# Reshaping a nanobody interface against an AMP-binding protein

The target was an AMP-binding protein from Enterobacteriaceae, or possibly one domain of it: DAVERVARYLRQQGIGRGQVVGIIAEHSAQTVMVIYGILRCGAAFLPLNPALPTTRLYAMCRKAQVAHILYDPAMHELTQALALPASSLLQALATSALARE

The starting binder was a nanobody: QVQLVESGGGLVQAGGSLRLSCAASGNIYNIDAMGWYRQTPGSQRELVATIRSKKFGEAGNTNYVDSVKGRFTISGDNAKNTVYLQMSSLKPEDTAVYYCNLIDDLPRADELYHYWGQGTQVTVSS

Co-folded model of the target and the binder:
């Protein structure tokens, strides 16, 4: 289940209750599953519109205390400028448990 | 007019340690954050670690990408405008050019300036 995989991935990154995850992605069914995964791990999400100036996106992340960004691979350069831990949506969706049992 | 000078890179065997330093000088108004990024040939530059200068509160002062958590430690010396990256338990996949980054929070609220160093090579042999 994509939702559970994303939630598991985020927990492995130390993300959960009381934290905010930024999303830089196109509207899609995949993005919806990622959002539910964020909620499933107890975190809140913050949509980051890539059409906004980078300085504004940076300020939004500071105000919300974003802990991690999930992004479409095409947005790598923009995401890098925000200076926060980040992973592509594909990485989060492809995750099995990092610690194998 | 902001200059970032990295040092401490080099060749090290897997399992070893290195300490990177980055000293900032010039007309720095208000450092919001400093950090380290790395890049391998054929790949995009990626964040390694950041530390927020003048951070208040307990949480969010440092951030690390998952692949280095527990192995790398970022720290700063505000009196020297210097950031350090202590790298331990190094792996061949840590091989990259490491770039220092500084974000200066200028007095005009609509301006945010990223400054970059020239990079220092870290090579981890197996």
């Amino acid at each position: 289940d994509a939702v559970e995989r994303v939630a598991r991935y985020l927990r492995q990154q130390g993300i959960g209750r009381g934290q905010v995850v930024g999303i830089i992605a196109e509207h899609s069914a995949q993005t919806v599953m990622v959002i539910y995964g964020i909620l499933r791990c107890g975190a809140a999400f913050l949509p980051l519109n890539p059409a906004l100036p980078t300085t504004r996106l940076y300020a939004m992340c500071r105000k919300a205390q974003v802990a991690h960004i999930l992004y479409d691979p095409a947005m790598h350069e923009l995401t890098q400028a925000l200076a926060l831990p980040a992973s592509s949506l594909l990485q989060a969706l492809a995750t099995s448990a990092l610690a194998r049992e | 007019q902001v200059q970032l000078v990295e040092s401490g890179g080099g060749l090290v065997q897997a399992g070893g340690s290195l300490r990177l330093s980055c000293a900032a000088s010039g007309n720095i108004y208000n450092i919001d954050a400093m950090g380290w990024y790395r890049q391998t040939p054929g790949s995009q530059r990626e964040l390694v670690a950041t530390i927020r200068s003048k951070k208040f509160g307990e949480a969010g002062n440092t951030n690390y990408v998952d692949s280095v958590k527990g192995r790398f430690t970022i720290s700063g010396d505000n009196a020297k405008n210097t950031v350090y990256l202590q790298m331990s338990s190094l792996k061949p996949e840590d091989t990259a050019v490491y770039y220092c980054n500084l974000i200066d929070d200028l007095p005009r609220a609509d301006e945010l300036y990223h400054y970059w160093g020239q990079g220092t090579q870290v090579t981890v042999s197996s």

Numbering runs sequentially along each chain and follows no antibody scheme. All structures and binding changes here are computational predictions, not experimental observations.

At the start, the nanobody's CDR loops met a helical stretch of the target bearing T55, Y58 and R62, and also reached target A81. Its framework touched target Q13, H76 and Q80 in helices, and L84 and P85 in a loop. Each candidate was built from, and compared with, the best design so far, called the parent.

## I103V

Binder I103, in CDR3, rested against target Y58. Shortening it to valine was predicted to be severely damaging, and no reliable binding pose emerged. Valine is only one carbon smaller, so the fit here may be exacting.

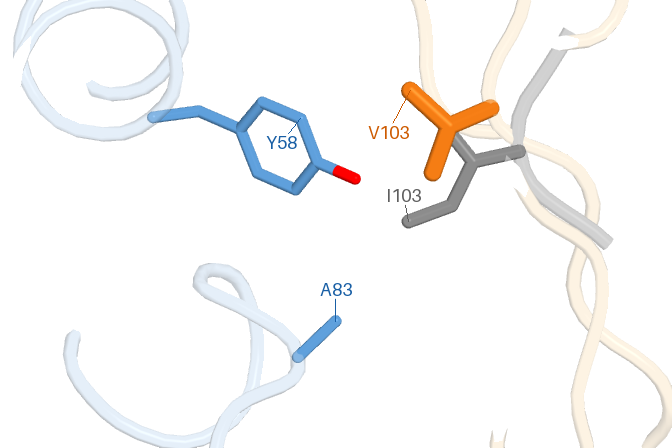
I103V near target Y58 and A83, with the old side chain gray, the new one orange and target residues blue. Each close-up shows one of several predicted models, with close polar atoms joined by dashes; a bond that most other predictions lack is treated as absent in the text.

## Y29R, I31L and R52W

Binder Y29 and I31, in CDR1, had no lasting target contacts, while R52, in CDR2, lay against the similarly positive target R62. Together, the replacements were predicted to be advantageous, and this candidate became the parent.

W52 packed against target Y58, R62, A83 and L84, while positions 29 and 31 stayed unengaged. Binder T50 and D110 gained hydrogen bonds to the target's A83 backbone and T55, respectively. Exchanging charge repulsion for aromatic packing probably helped, though R52W was not tested alone.

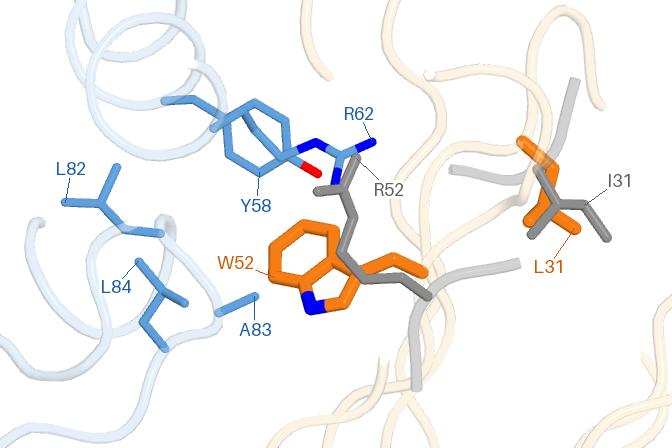
R52W and I31L with target Y58, R62, A83 and L84.

## W52F

The binder's new tryptophan, spanning target Y58, R62, A83 and L84, was changed to phenylalanine. This was predicted to be advantageous and was carried forward. F52 kept those contacts except A83, and binder K69 regained a hydrogen bond to the target's Q13 backbone. The smaller ring may have let the nanobody settle more comfortably.

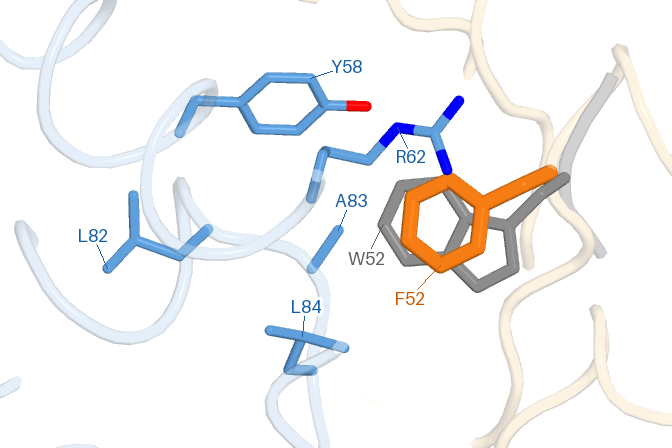
W52F with target Y58, R62, A83 and L84.

## D32Q

In CDR1, binder D32 hydrogen-bonded to and packed against target Y58, and formed a salt bridge with target R62. Glutamine was predicted to be strongly damaging. Only the Y58 packing survived, and binder L47 and I103 also lost contacts. A longer, neutral side chain apparently could not hold both partners.

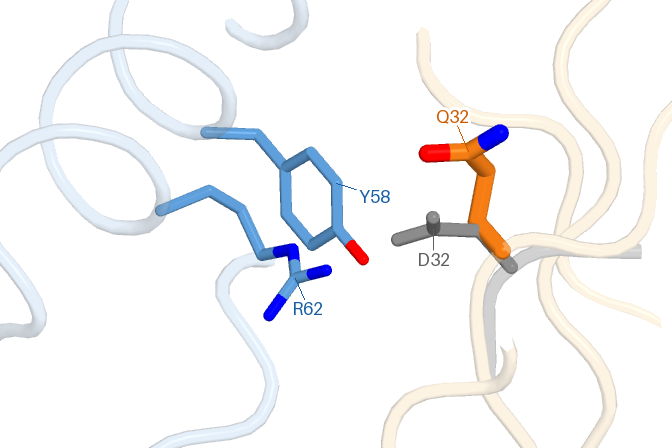
D32Q with target Y58 and R62.

## D110L

Leucine replaced binder D110, a CDR3 residue hydrogen-bonded to target T55. The replacement was predicted to be tolerated, with essentially no change, so the parent stayed. L110 merely grazed T55, suggesting that the hydrogen bond had contributed little.

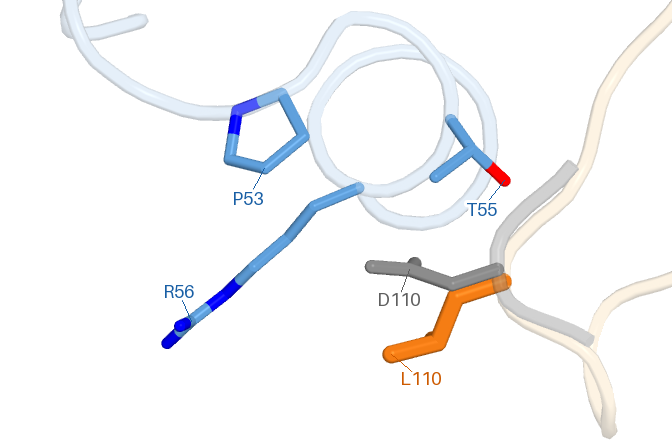
D110L with target P53, T55 and R56.

## D32E, I103N and D110T

This candidate altered binder D32, which held target Y58 and R62, along with I103, which touched Y58, and D110, which bonded to target T55. The combination was predicted to be severely damaging, and the complex could not be modelled with confidence. A polar asparagine beside the tyrosine ring was one plausible cause, but the effects could not be separated.

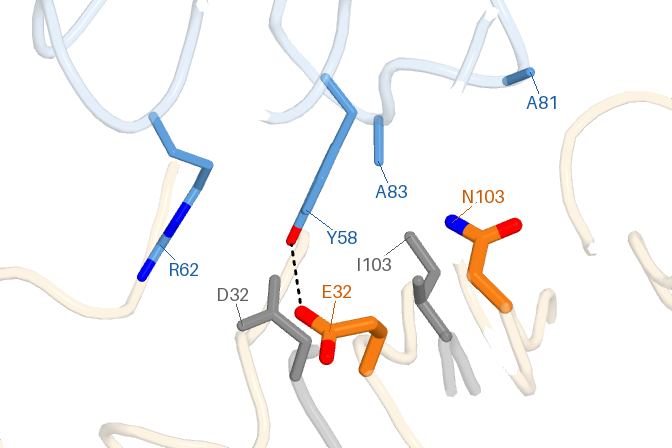
D32E and I103N with target Y58, R62, A81 and A83.

## L112A

Binder L112, in CDR3, covered target T55 and Y58. Trimming it to alanine was predicted to be highly damaging. No dependable pose remained, perhaps because a methyl group could not supply the leucine's nonpolar surface.

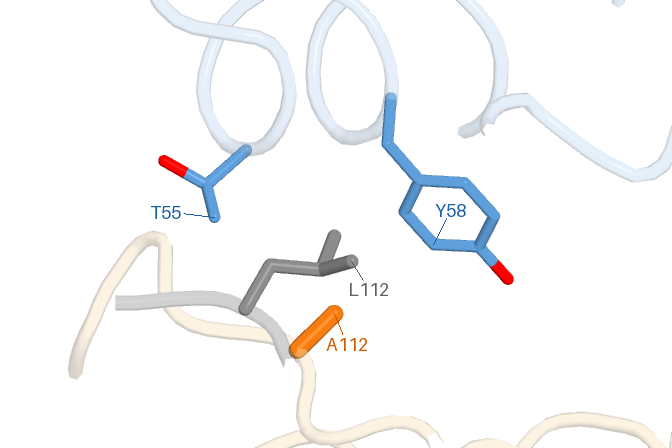
L112A with target T55 and Y58.

## E111P

Proline replaced binder E111, a CDR3 residue that only brushed target T55. The change was predicted to be damaging. P111 made the same faint contact, so the contacts did not explain the result. Proline may have restricted the loop's backbone unfavorably.

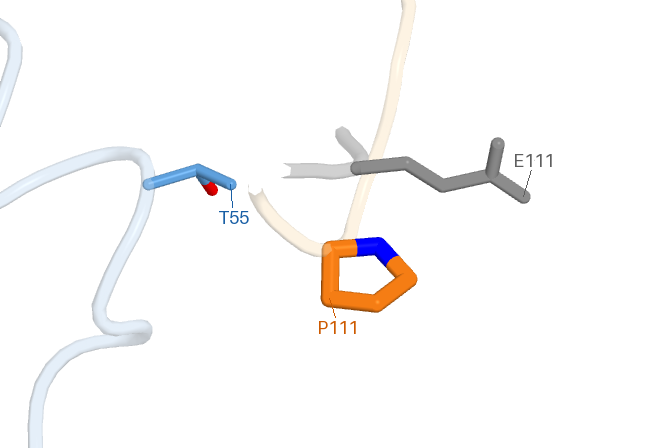
E111P with target T55.

## T50Y, F52D and D110L

In the binder's CDR2, T50 bonded to the target's A83 backbone and F52 lay against target Y58, R62 and L84. Binder D110 bonded to target T55. Replacing all three was predicted to be severely damaging and left no trustworthy pose. Since D110L alone had been tolerated, suspicion fell on crowding at position 50, loss of the ring at 52, or both.

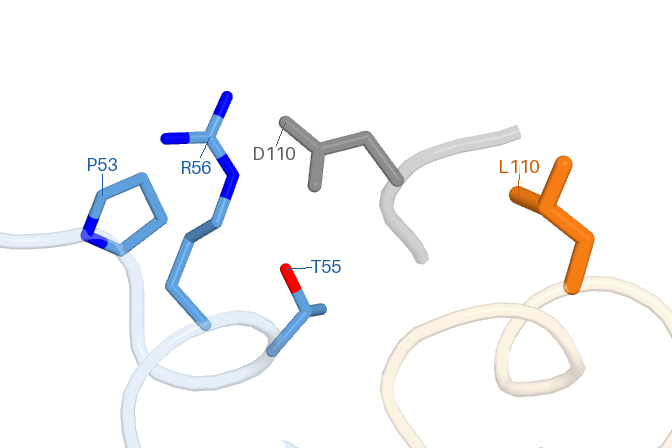
D110L overlaid on the parent's pose, with target P53, T55 and R56.

## D105W

Binder D105, in CDR3, packed against target Y58, though it no longer made the starting design's salt bridge to target R62. Tryptophan here was predicted to be strongly advantageous, giving a new parent.

W105 reached across target Y58, A59 and R62, and the backbone of binder S53 gained a hydrogen bond to R62. The broad indole ring probably suited this helix face because tyrosine, alanine and the stem of arginine all offer nonpolar surface.

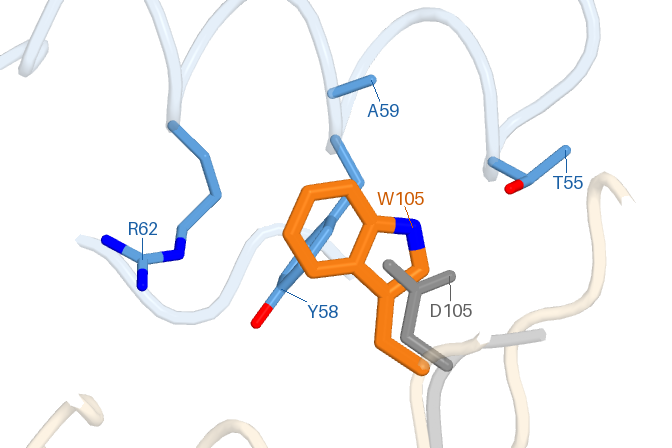
D105W with target T55, Y58, A59 and R62.

## F52R, G57S and W105F

In the new parent, binder F52 touched target Y58, R62, A83 and L84. Binder G57, in CDR2, skimmed target Q65, and W105 covered target Y58, A59 and R62. These replacements were jointly predicted to be damaging.

R52 put positive charge back beside R62, F105 fell short of R62, and S57 made no steady contact. Binder S53 and F56 also lost hold of R62, making disruption around that arginine the likely explanation.

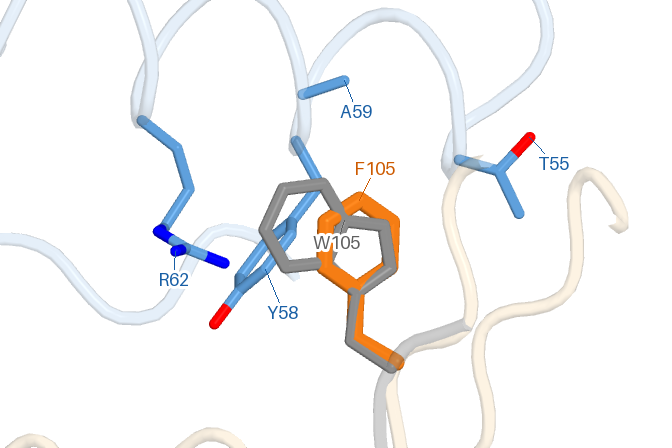
W105F with target T55, Y58, A59 and R62.

## I103W

Binder I103, still against target Y58, was enlarged to tryptophan. Modelling predicted a damaging effect. W103 kept that contact, but hydrogen bonds from binder S53 to target R62 and from binder H114 to target A81 disappeared. The added bulk may have displaced neighboring parts of the interface.

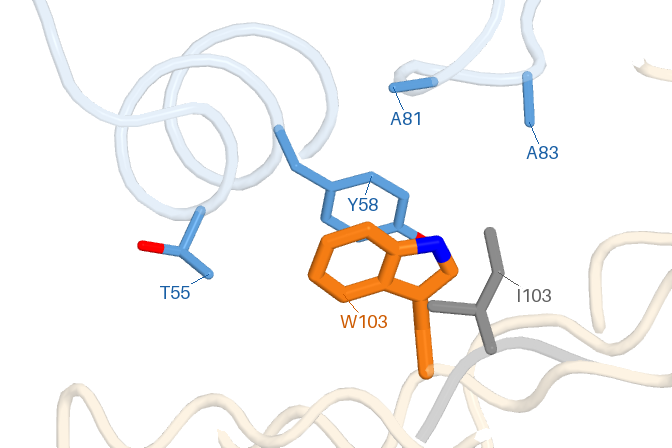
I103W with target T55, Y58, A81 and A83.

## F52R, W105F and A109R

The binder's F52 and W105, both against target Y58 and R62, were replaced along with A109, a CDR3 residue without steady contacts. This set was predicted to be damaging. R109 stayed unengaged, R52 again faced a like charge, and F105 missed R62. The recurring pattern implicated the pair at 52 and 105 without dividing the blame between them.

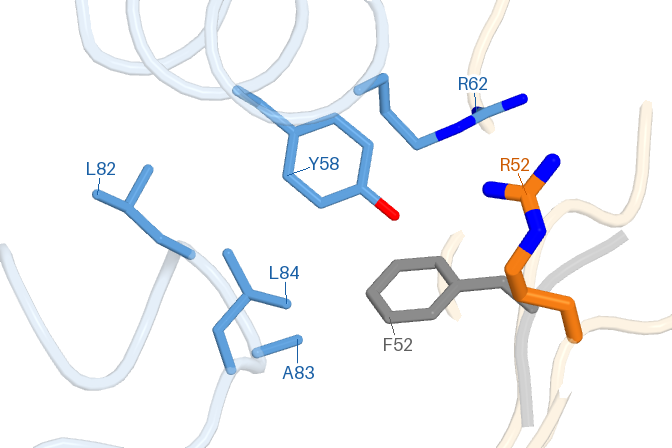
F52R with target Y58, R62, A83 and L84.

## L112G

Binder L112 now lay against target T54, T55 and Y58. Removing its side chain was predicted to be severely damaging. G112 scarcely reached T55, and binder F52 and S53 lost contacts too. As with alanine, missing nonpolar bulk was the probable cause.

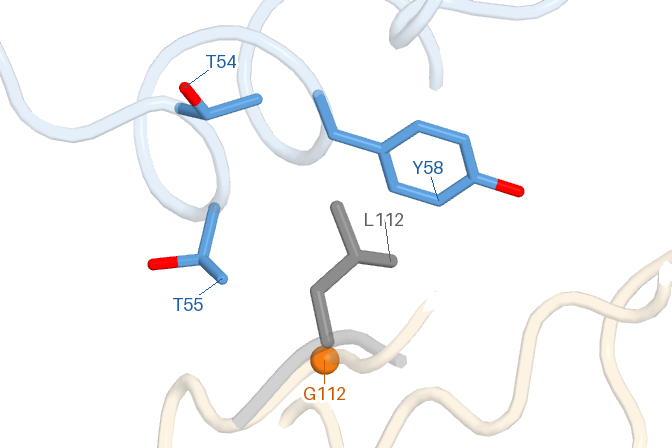
L112G with target T54, T55 and Y58.

## F52R, E58T and W105F

The binder's own E58, in CDR2, formed a salt bridge with target R62, which binder F52 and W105 also touched. Changing all three was predicted to be strongly damaging.

T58 had no stable contact, R52 brought its positive charge near R62, and F105 retained only target Y58 and A59. The loss exceeded that of the other candidates carrying F52R and W105F, which suggested that the salt bridge mattered, although E58T was never tested alone.

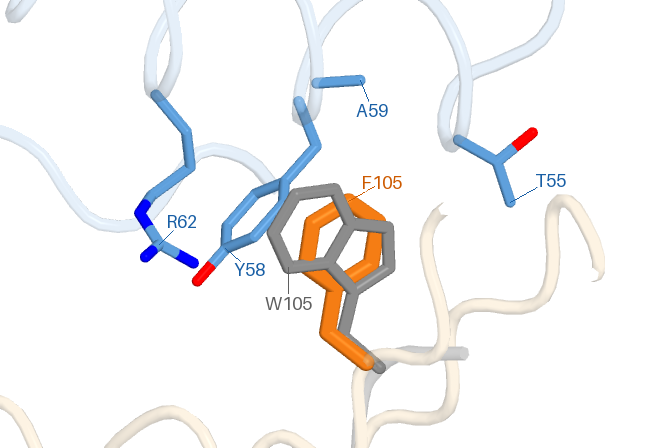
W105F with target T55, Y58, A59 and R62.

## T50K, F52V and D110E

Binder T50 and D110 hydrogen-bonded to target A83 and T55, respectively, while F52 bridged the target's helix and loop. The prediction for this candidate was damaging. K50 kept the backbone bond, but V52 touched only target R62, and E110 just grazed target T55 and R56. Binder R45 and L47 lost backbone hydrogen bonds. Reduced packing at 52 may have contributed, despite new bonds elsewhere.

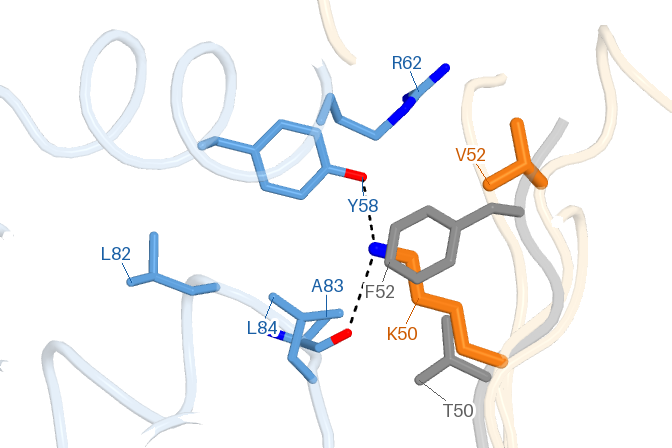
F52V and T50K with target Y58, R62, A83 and L84.

## S53A, W105P and L112P

Binder S53 bonded through its backbone to target R62, while W105 and L112 covered the target helix around Y58. The replacements were predicted to be highly damaging. A53 and P112 lost steady contact, and P105 kept only Y58. Binder P107 and Y113 picked up contacts around target T55, hinting that the prolines had reshaped CDR3 as well as removing large side chains.

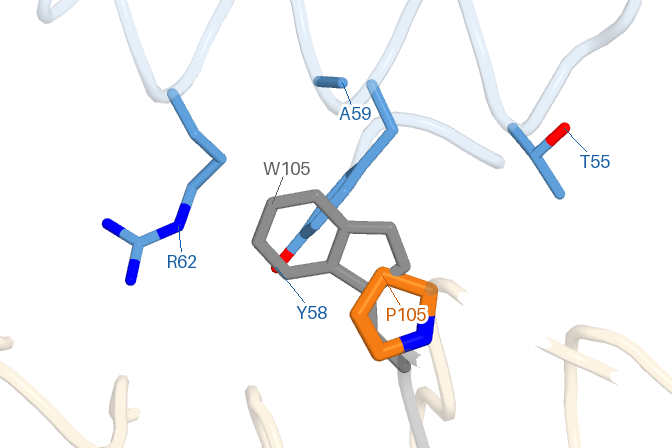
W105P with target T55, Y58, A59 and R62.

## D32E

Binder D32, the partner of target Y58 and R62, was lengthened by one methylene with its charge preserved. This was predicted to be damaging. E32 made the same kinds of contact, but binder F52 lost its packing against target Y58, A83 and L84. The longer acid probably kept its own bonds at that neighbor's expense.

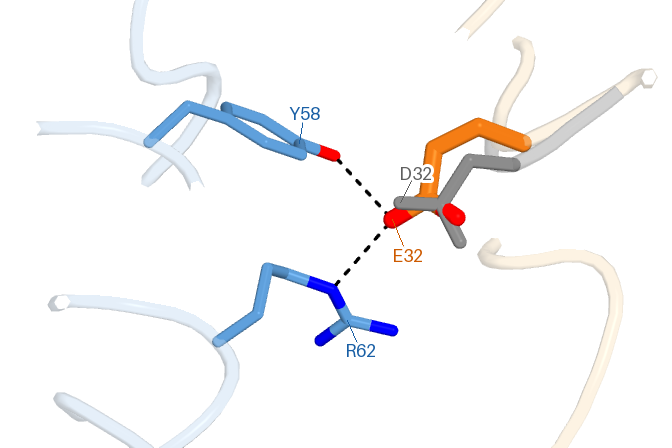
D32E with target Y58 and R62.

## The resulting design

The best design was the one formed by D105W. It carried Y29R, I31L, R52F (by way of tryptophan) and D105W, and was predicted to bind far better than the start, with a confidently modelled interface.

Its sequence was: QVQLVESGGGLVQAGGSLRLSCAASGNIRNLDAMGWYRQTPGSQRELVATIFSKKFGEAGNTNYVDSVKGRFTISGDNAKNTVYLQMSSLKPEDTAVYYCNLIDWLPRADELYHYWGQGTQVTVSS

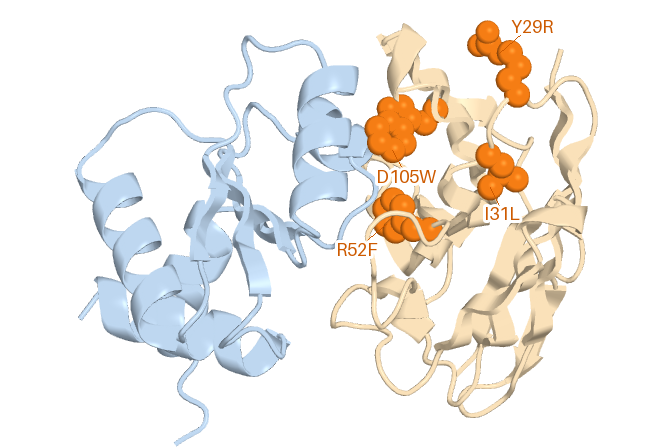
The whole complex, with the target pale blue, the binder pale orange and side chains that differ from the start as orange spheres.

## What this target wants from a binder

The predictions favored a binder that surrounds target Y58 and R62. On the nanobody, that meant a short acid at 32, phenylalanine at 52 and tryptophan at 105. It also meant medium-sized nonpolar side chains in CDR3: isoleucine at 103, where both valine and tryptophan fared worse, and leucine at 112. An acid at binder position 58 probably helped hold R62. Around this core, binder Y37, L47, T50 and H114 hydrogen-bonded to the target stretch from Q80 to A83, whereas position 110 could give up its bond with little effect.

The predictions disfavored neutralizing or lengthening binder D32, shrinking L112, and placing proline at the CDR3 positions tried. Every candidate that gave up the aromatic ring at 52 also fared worse, although always alongside other replacements. Positive charge at that position, next to target R62, appeared best avoided.